# Mutating a minibinder against gluconokinase

The target is gluconokinase from Kickxellaceae.

Target sequence: MRVQDSYSEFPVRAVIVMGVSGCGKSTIGRHLAHLLGDAPFIDADTLHSAENIRLMESGQPLSDSNRWPWLKRVREEIERASSKLLEGHDSSLRGARRIIGSSPLFSSSSWLGGRGERLYVVCACSALKRSYREFLSRGDPENAKADRLTHDTVFAFVDVTKAELERRLRLRKGHFFDGRLLDSQLETLDPPDVTREAAVVVYGEGSEEQVAADAYRQVCNYVTKNSL

Starting binder: SILDDIRAAIKVVRLALAYHGLITDDEYEILRYGGKDPIRNFYPVRAALRRARRRLRRLGYTEDAQAVQALIDALEDEWRRSQ

Co-folded model of the target and the binder:
Amino acid sequence: MRVQDSYSEFPVRAVIVMGVSGCGKSTIGRHLAHLLGDAPFIDADTLHSAENIRLMESGQPLSDSNRWPWLKRVREEIERASSKLLEGHDSSLRGARRIIGSSPLFSSSSWLGGRGERLYVVCACSALKRSYREFLSRGDPENAKADRLTHDTVFAFVDVTKAELERRLRLRKGHFFDGRLLDSQLETLDPPDVTREAAVVVYGEGSEEQVAADAYRQVCNYVTKNSL
Amino acid sequence: SILDDIRAAIKVVRLALAYHGLITDDEYEILRYGGKDPIRNFYPVRAALRRARRRLRRLGYTEDAQAVQALIDALEDEWRRSQ
Repeated sequence: MRVQDSYSEFPVRAVIVMGVSGCGKSTIGRHLAHLLGDAPFIDADTLHSAENIRLMESGQPLSDSNRWPWLKRVREEIERASSKLLEGHDSSLRGARRIIGSSPLFSSSSWLGGRGERLYVVCACSALKRSYREFLSRGDPENAKADRLTHDTVFAFVDVTKAELERRLRLRKGHFFDGRLLDSQLETLDPPDVTREAAVVVYGEGSEEQVAADAYRQVCNYVTKNSL
Repeated sequence: SILDDIRAAIKVVRLALAYHGLITDDEYEILRYGGKDPIRNFYPVRAALRRARRRLRRLGYTEDAQAVQALIDALEDEWRRSQ
């Protein structure tokens, strides 16, 4: 059986920093992207439709019918960023080949992703249900342009107690705190099962620096469960 | 540019040798940080590449050692042009 010189594992990993509102998804995600070598960062909240924005500004929780179109845009934006990274990497490999040619150790791409050199895209997205996480991790079988992703996906769940979430939300300037919205999100949350999902748990209480450093360690130490 | 290609080649050599356990931590760090500006960091980068080439030759990776030599030659040519 011929083995192609394509990547046998995904050279790009999307890390989705997930959790309920107030857990620090965007702040931790931006810091994590920097730690991962200034990886592109996507804030999924910027991809909401105008209707979703109106609902959220009025304090209404989003329904599944509001979330699915938004999650589709999130998945598309992650894939766009991944494809762009891969194109840049392939161009760099062509340049290297002009210098060193082809040789057994240097012509393979199996070394991509080793020792913290994997290409990353970081996205902050609540991703509260397992079905949302499954959707984000898979291509769209009904769209030939995106039926297969150029990246794999790992979720970084920022784990914060309800009490701390309430404290953070009360301290946000210019916002009326409504505990029912937090309760609604916590009720919706299906925490990732790290034994069945590509996910890591990040201790979400502490300084931004501490939480981001933990996220970085968990992501870098993550071992793909199905790579056998 | 040729210098962009040299930077890319240093990166490929660094990553591939690290994956195969054929580079020391010191050599890896020199190529990672010095390899971003290999003319400014010419002597340490070249020394790290020479040690890697010697190791590859000693262990029987003859084609890969020749590839590292080609990188050293390209780097030396660009360094001379910068003098």

Everything said here about structures and binding comes from computed predictions, not measurements.

## Round 1: Ile6Leu and Ile23Ala

Ile6, in the binder's first helix, rests against target Ile99; Ile23 sits in a loop with no lasting target contact. The mutant is predicted to be a comparable hit, so the starting design remains the incumbent. Leu6 only grazes Ile99, suggesting that the exact fit here matters little.

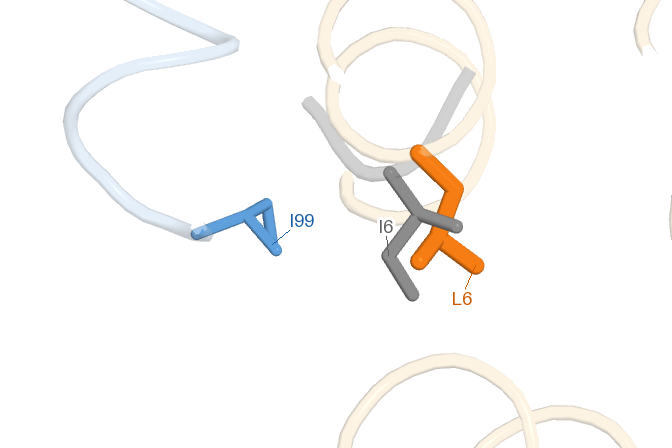
Ile6Leu beside target Ile99, with the old side chain gray, the new one orange and target residues blue. Each close-up shows one of several predicted models, with close polar atoms joined by dashes; some don't hold up in repeat predictions, and the text doesn't count them.

## Round 2: Ala8Tyr and Ala16Ser

In the same binder helix, Ala8 touches target Ser92 and Ala96, and Ala16 touches target Phe106 and Trp111. The model estimates that this pair boosts binding, and it becomes the incumbent. Tyr8 extends to target Leu93 and His89, hydrogen-bonding to the histidine, while Ser16 hydrogen-bonds to Trp111. Both add a hydroxyl that finds a partner, so either could be responsible.

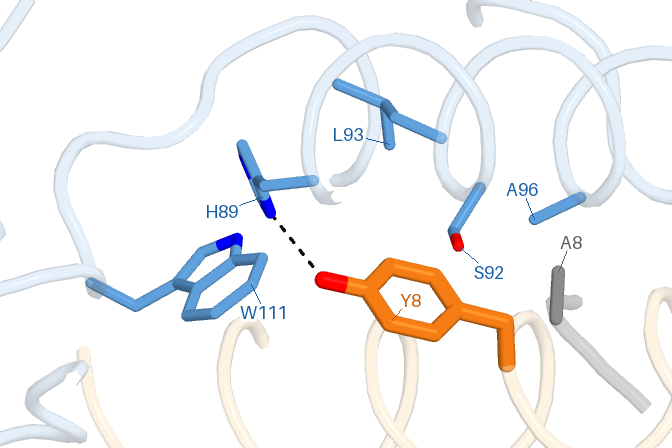
Ala8Tyr with target His89, Ser92, Leu93, Ala96 and Trp111.

## Round 3: Leu15Ala and Ala18Lys

Binder Leu15 lies against target Trp111 and Glu117, while Ala18 has no steady partner. The resulting complex is predicted to be tighter, and both mutations carry forward. Ala15 keeps the same neighbors, and Lys18 makes no lasting contact. Nearby, binder Ser16 settles against Trp111, Tyr19 reaches target Arg115, and Tyr28 hydrogen-bonds to Glu117. A subtle reseating may explain the gain.

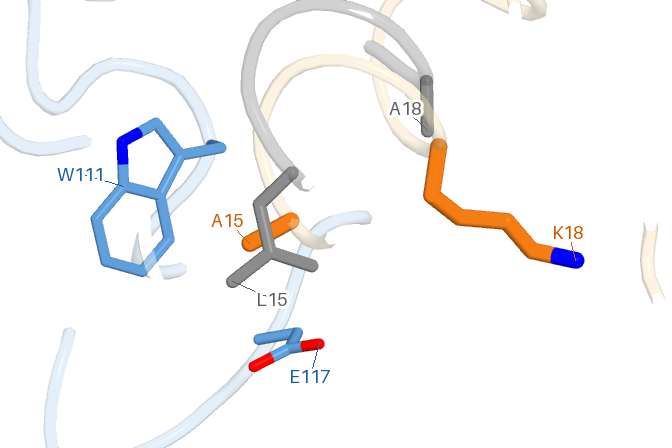
Leu15Ala and Ala18Lys with target Trp111 and Glu117.

## Round 4: Val12Leu, Val13Tyr, Ala15Trp and Arg32Val

Binder Val12 touches target Ile100 and Phe106, Val13 touches Phe106, and Ala15 meets Trp111 and Glu117. Arg32, in the second helix, hydrogen-bonds to target Tyr216. This form is predicted to grip far less tightly and is dropped. Trp15 and Tyr13 find hydrogen bonds, but Val32 loses Tyr216, and binder residues 13, 16 and 17 leave Phe106. The added bulk plausibly pushes the helix off its hydrophobic seat.

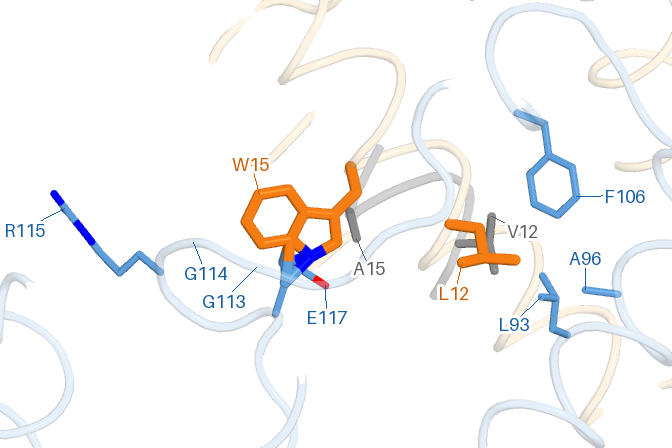
Ala15Trp and Val12Leu near target Leu93, Phe106, Gly114 and Glu117.

## Round 5: Ala15Phe and Ala70Asn

Binder Ala15 borders target Trp111 and Glu117; Ala70, in the fourth helix, brushes target Ile99. Predicted binding is essentially unchanged, and the incumbent stays. Phe15 keeps the same partners and Asn70 remains peripheral. Binder Val12 gains packing while Arg14 loses its salt bridge to Glu117, perhaps an even trade.

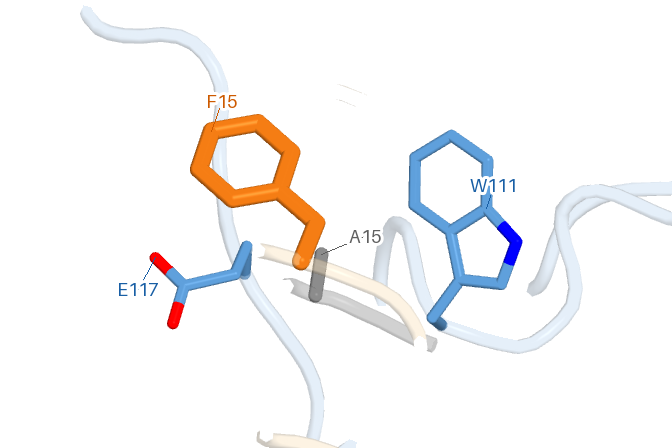
Ala15Phe with target Trp111 and Glu117.

## Round 6: Ala15Leu and Tyr19Lys

Binder Ala15 sits by target Trp111 and Glu117, and Tyr19 contacts target Ser110, Trp111 and Arg115. The predicted verdict is an equivalent binder, which is not kept. Leu15 has the alanine's partners, and Lys19 retains Ser110 and Trp111 but loses Arg115. The ring at 19 looks dispensable, and smallness at 15 may not be the whole story of round 3.

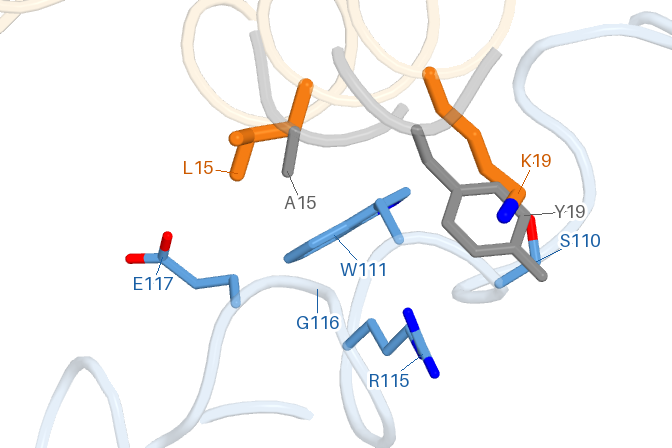
Tyr19Lys and Ala15Leu near target Ser110, Trp111, Arg115 and Glu117.

## Round 7: Ala9Glu and Tyr61Arg

Binder Ala9 nestles against target Ala96 and Ile100, and loop residue Tyr61 touches target Leu105. This variant is predicted to be a much weaker hit and is discarded. No reliable bound structure emerges. Both mutations put charge against nonpolar surface, where shedding water is probably costly.

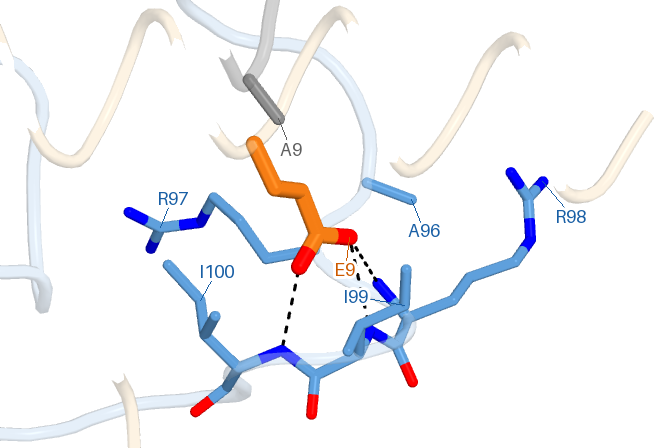
Ala9Glu near target Ala96, Arg97, Ile99 and Ile100.

## Round 8: Tyr19Ala and Asp64Glu

Binder Tyr19 contacts target Ser110, Trp111 and Arg115. Asp64, in the fourth helix, lies against target Leu105 and Phe106, hydrogen-bonding to Ser103 and the Leu105 backbone. The model estimates no real change in binding, so the incumbent stands. Ala19 still touches Trp111 and Arg115. Glu64 loses the Ser103 bond but keeps the backbone bond and the packing, which apparently suffice.

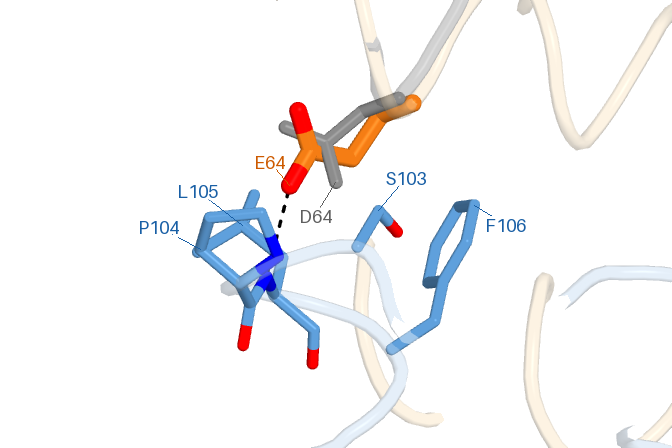
Asp64Glu with target Ser103, Pro104, Leu105 and Phe106.

## Round 9: Tyr8Gly, Val12Ile, Leu22Val and Glu63Ala

Binder Tyr8 spans target His89, Ser92, Leu93 and Ala96, and Val12 touches Ile100 and Phe106. Leu22 skims target Leu105, and Glu63 meets Pro104. The complex is predicted to be looser, and the mutations are dropped. Ile12 packs more widely, but Gly8 surrenders the His89 bond and most of its packing; Val22 and Ala63 make only glancing contact. Losing the tyrosine is a likely cause, especially as glycine also destabilizes helices.

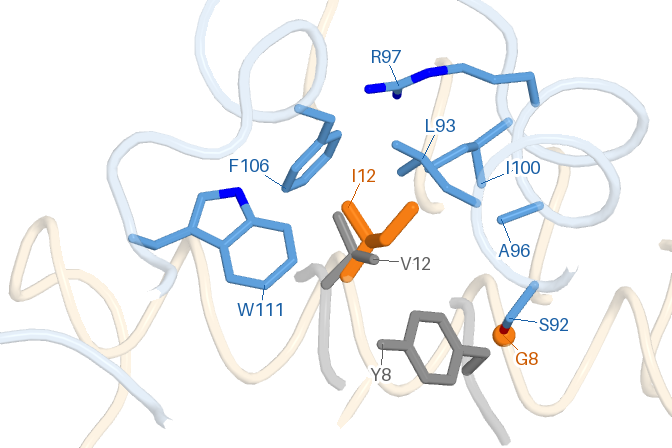
Val12Ile and Tyr8Gly near target Ser92, Leu93, Ala96, Ile100, Phe106 and Trp111.

## Round 10: Asp64Ile and Leu71Tyr

Binder Asp64 hydrogen-bonds to target Ser103 and Leu105, while Leu71 covers target Ile99 and Ile100. This form is expected to grip much less tightly and is set aside. Its placement on the target is uncertain. Branched isoleucine may fit poorly while forfeiting the hydrogen bonds, or tyrosine may overfill the leucine's space.

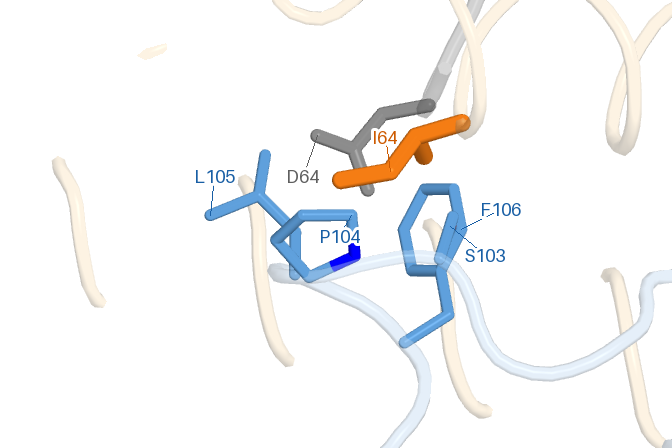
Asp64Ile, laid onto the earlier design's pose, with target Ser103, Pro104, Leu105 and Phe106.

## Round 11: Arg32His and Leu71Arg

Binder Arg32 bonds to target Tyr216, and Leu71 sits on target Ile99 and Ile100. These mutations sharply reduce predicted binding and are not kept. Again there is no dependable pose. Arginine is a poor chemical match for isoleucines, and histidine may be too short to reach Tyr216.

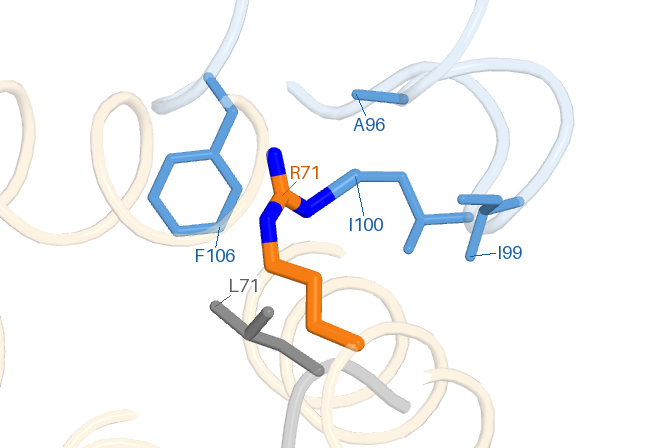
Leu71Arg near target Ala96, Ile99, Ile100 and Phe106.

## Round 12: Tyr8Thr and Ser16Tyr

Binder Tyr8 hydrogen-bonds to target His89. In the incumbent, Ser16 bonds to the target's Leu105 backbone and tucks against Phe106 and Trp111. The predicted verdict is a severely impaired binder, so the incumbent stays. Thr8 loses His89. Tyr16 finds new backbone bonds at target Ser108 and Ser110, but both it and binder Tyr19 leave Trp111, suggesting that the ring displaces its surroundings.

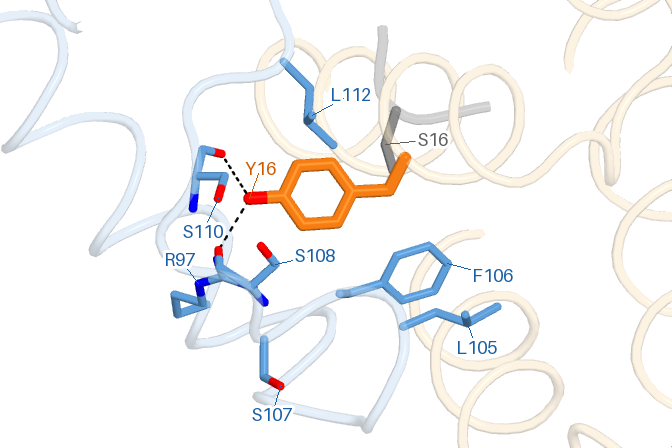
Ser16Tyr near target Leu105, Phe106, Ser108, Ser110 and Leu112.

## Round 13: Ala15Ile and Lys36Phe

Binder Ala15 touches target Trp111 and Glu117, while Lys36 grazes target Gly37. The mutant is predicted to be a weaker hit and is dropped. Ile15 keeps its partners, Phe36 finds none, and binder Arg14 and Tyr28 lose contacts with Glu117. Similar losses were tolerated in round 6, so the contacts leave this result unexplained.

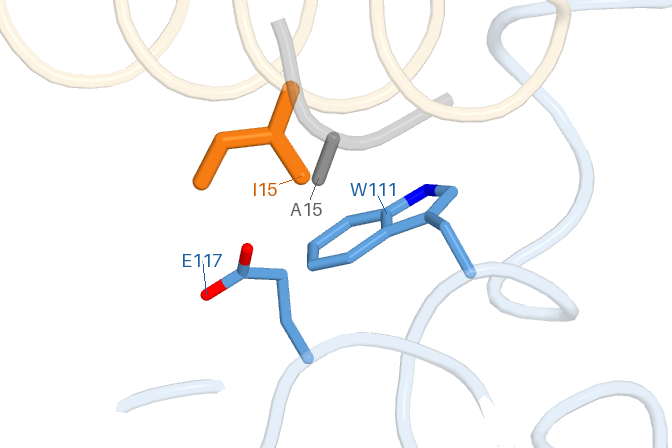
Ala15Ile with target Trp111 and Glu117.

## Round 14: Glu63Ser and Val68Leu

In the binder's fourth helix, Glu63 touches target Pro104 and Val68 touches target Phe106. The model estimates about the same binding, leaving the incumbent in place. Ser63 barely reaches the target, while Leu68 retains Phe106. The Pro104 contact seems expendable, and position 68 appears to accept either hydrophobic side chain.

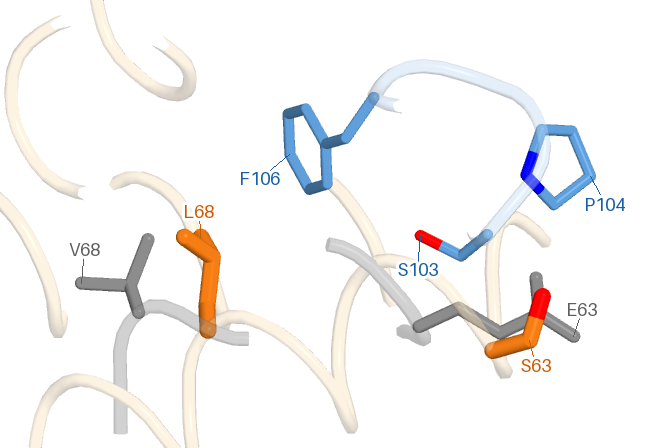
Glu63Ser and Val68Leu with target Ser103, Pro104 and Phe106.

## Round 15: Lys36Tyr and Asp64Arg

Binder Lys36 skims target Gly37, and Asp64 engages target Ser103, Leu105 and Phe106. The complex is predicted to be far looser, and neither mutation is kept. Tyr36 reaches target His34 and Leu35, but Arg64 keeps only its packing against Leu105. Losing the hydrogen bonds and Phe106 together may be the problem.

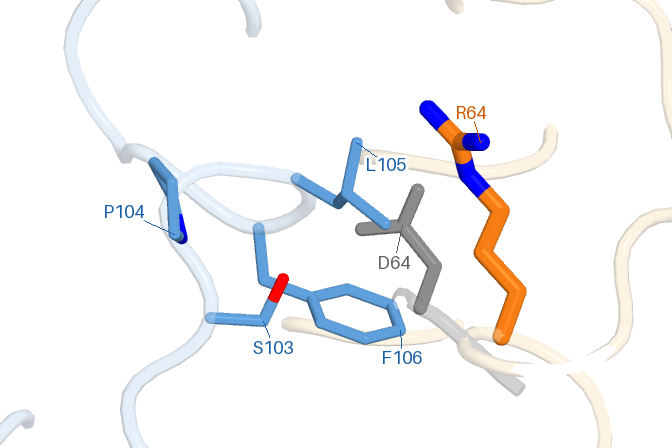
Asp64Arg near target Ser103, Pro104, Leu105 and Phe106.

## Round 16: Asp5Leu and Tyr8His

Binder Asp5 touches target Gly95 and Ile99 and forms a salt bridge with Arg98; Tyr8 bonds to target His89. This form is predicted to grip less tightly and is discarded. Leu5 packs in the same spot but cannot pair with the charge, and His8 loses His89 and Leu93. Either loss could account for the decline.

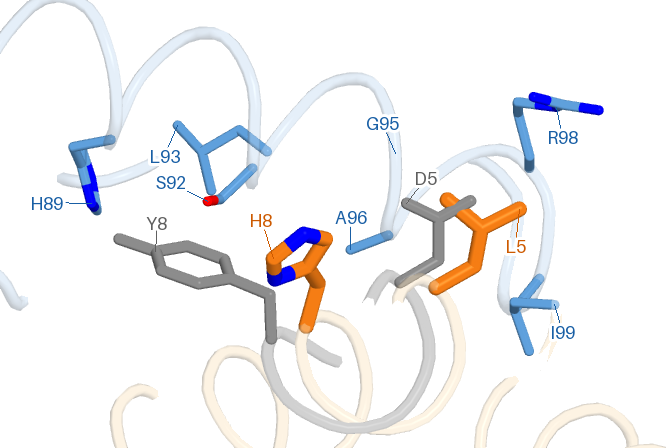
Tyr8His and Asp5Leu near target His89, Ser92, Leu93, Ala96, Arg98 and Ile99.

## Round 17: Tyr19Ala, Thr62Gly, Asp64Tyr and Ala70Asn

Binder Tyr19 contacts target Ser110, Trp111 and Arg115, and Asp64 bonds to target Ser103 and Leu105. Thr62 has no steady partner, and Ala70 brushes target Ile99. Together these mutations boost predicted binding, making a new incumbent.

Tyr64 gives up the hydrogen bonds but packs against Ser103, Leu105 and Phe106, and binder Val12 and Val13 gain hydrophobic contacts. Ala19 keeps Trp111, while Gly62 and Asn70 remain peripheral. Ala19 and Asn70 each appeared in earlier ties, so the broad ring at 64 is a plausible contributor, though no variant isolates it.

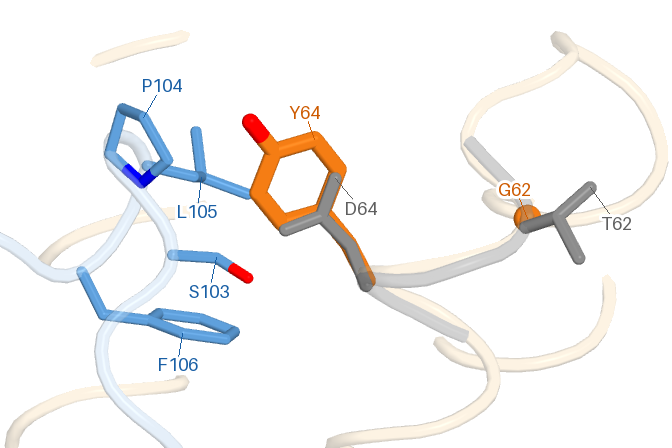
Asp64Tyr and Thr62Gly with target Ser103, Pro104, Leu105 and Phe106.

## Round 18: Tyr8Leu, Ser16Tyr, Arg32Gln and Ala67Trp

Binder Tyr8 hydrogen-bonds to target His89, Ser16 to the Leu105 backbone, and Arg32 to Tyr216 and the Leu35 backbone. Binder Ala67 fits against target Ile100 and Phe106. The predicted verdict is a greatly impaired binder, and the incumbent stays. No trustworthy pose is found. Lost hydrogen bonds and crowding around Phe106 are both plausible causes.

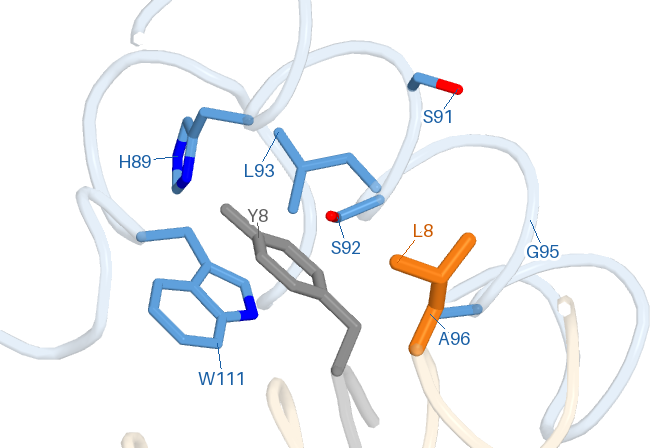
Tyr8Leu near target His89, Ser92, Leu93, Ala96 and Trp111.

## What this target wants

The best design comes from round 17 and carries Ala8Tyr, Leu15Ala, Ala16Ser, Ala18Lys, Tyr19Ala, Thr62Gly, Asp64Tyr and Ala70Asn. It is predicted to bind far better than the start, with a confidently modelled interface.

Final binder: SILDDIRYAIKVVRASLKAHGLITDDEYEILRYGGKDPIRNFYPVRAALRRARRRLRRLGYGEYAQAVQNLIDALEDEWRRSQ

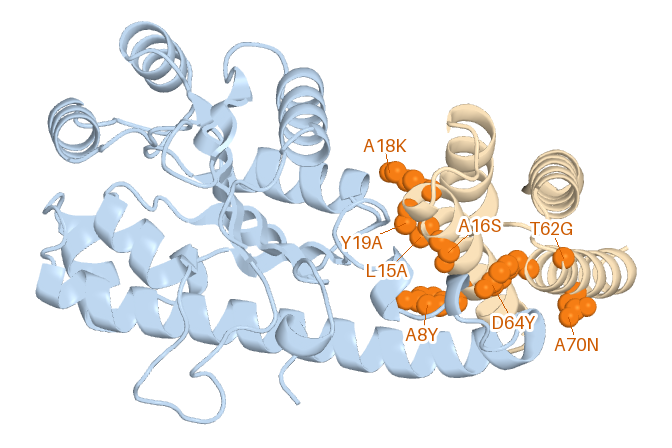
The final complex, with the target pale blue, the binder pale orange and side chains that differ from the start as orange spheres.

The predictions favor covering the target's hydrophobic surface at Ile99, Ile100, Leu105, Phe106 and Trp111 with the binder's first and fourth helices. That means small residues at binder positions 9, 16 and 67, valines at 12 and 13, and leucine at 71. Tyrosine suits 8, where it packs and bonds to target His89, and 64, where it lies against Leu105 and Phe106.

Around that core, the favored design keeps polar partners: binder Asp5 for target Arg98, Lys11, Arg14 and Tyr28 for Glu117, Ser16 for the Leu105 backbone, and Arg32 for Tyr216. Positions 19, 63 and 70 look forgiving, and 15 accepts alanine, leucine or phenylalanine.

Since the mutations always came in groups, the warnings are inferences. The predictions argue against charge at 9 or 71, large rings at 13, 16, 67 or 71, tryptophan or isoleucine at 15, isoleucine or arginine at 64, and replacing Tyr8 or Arg32.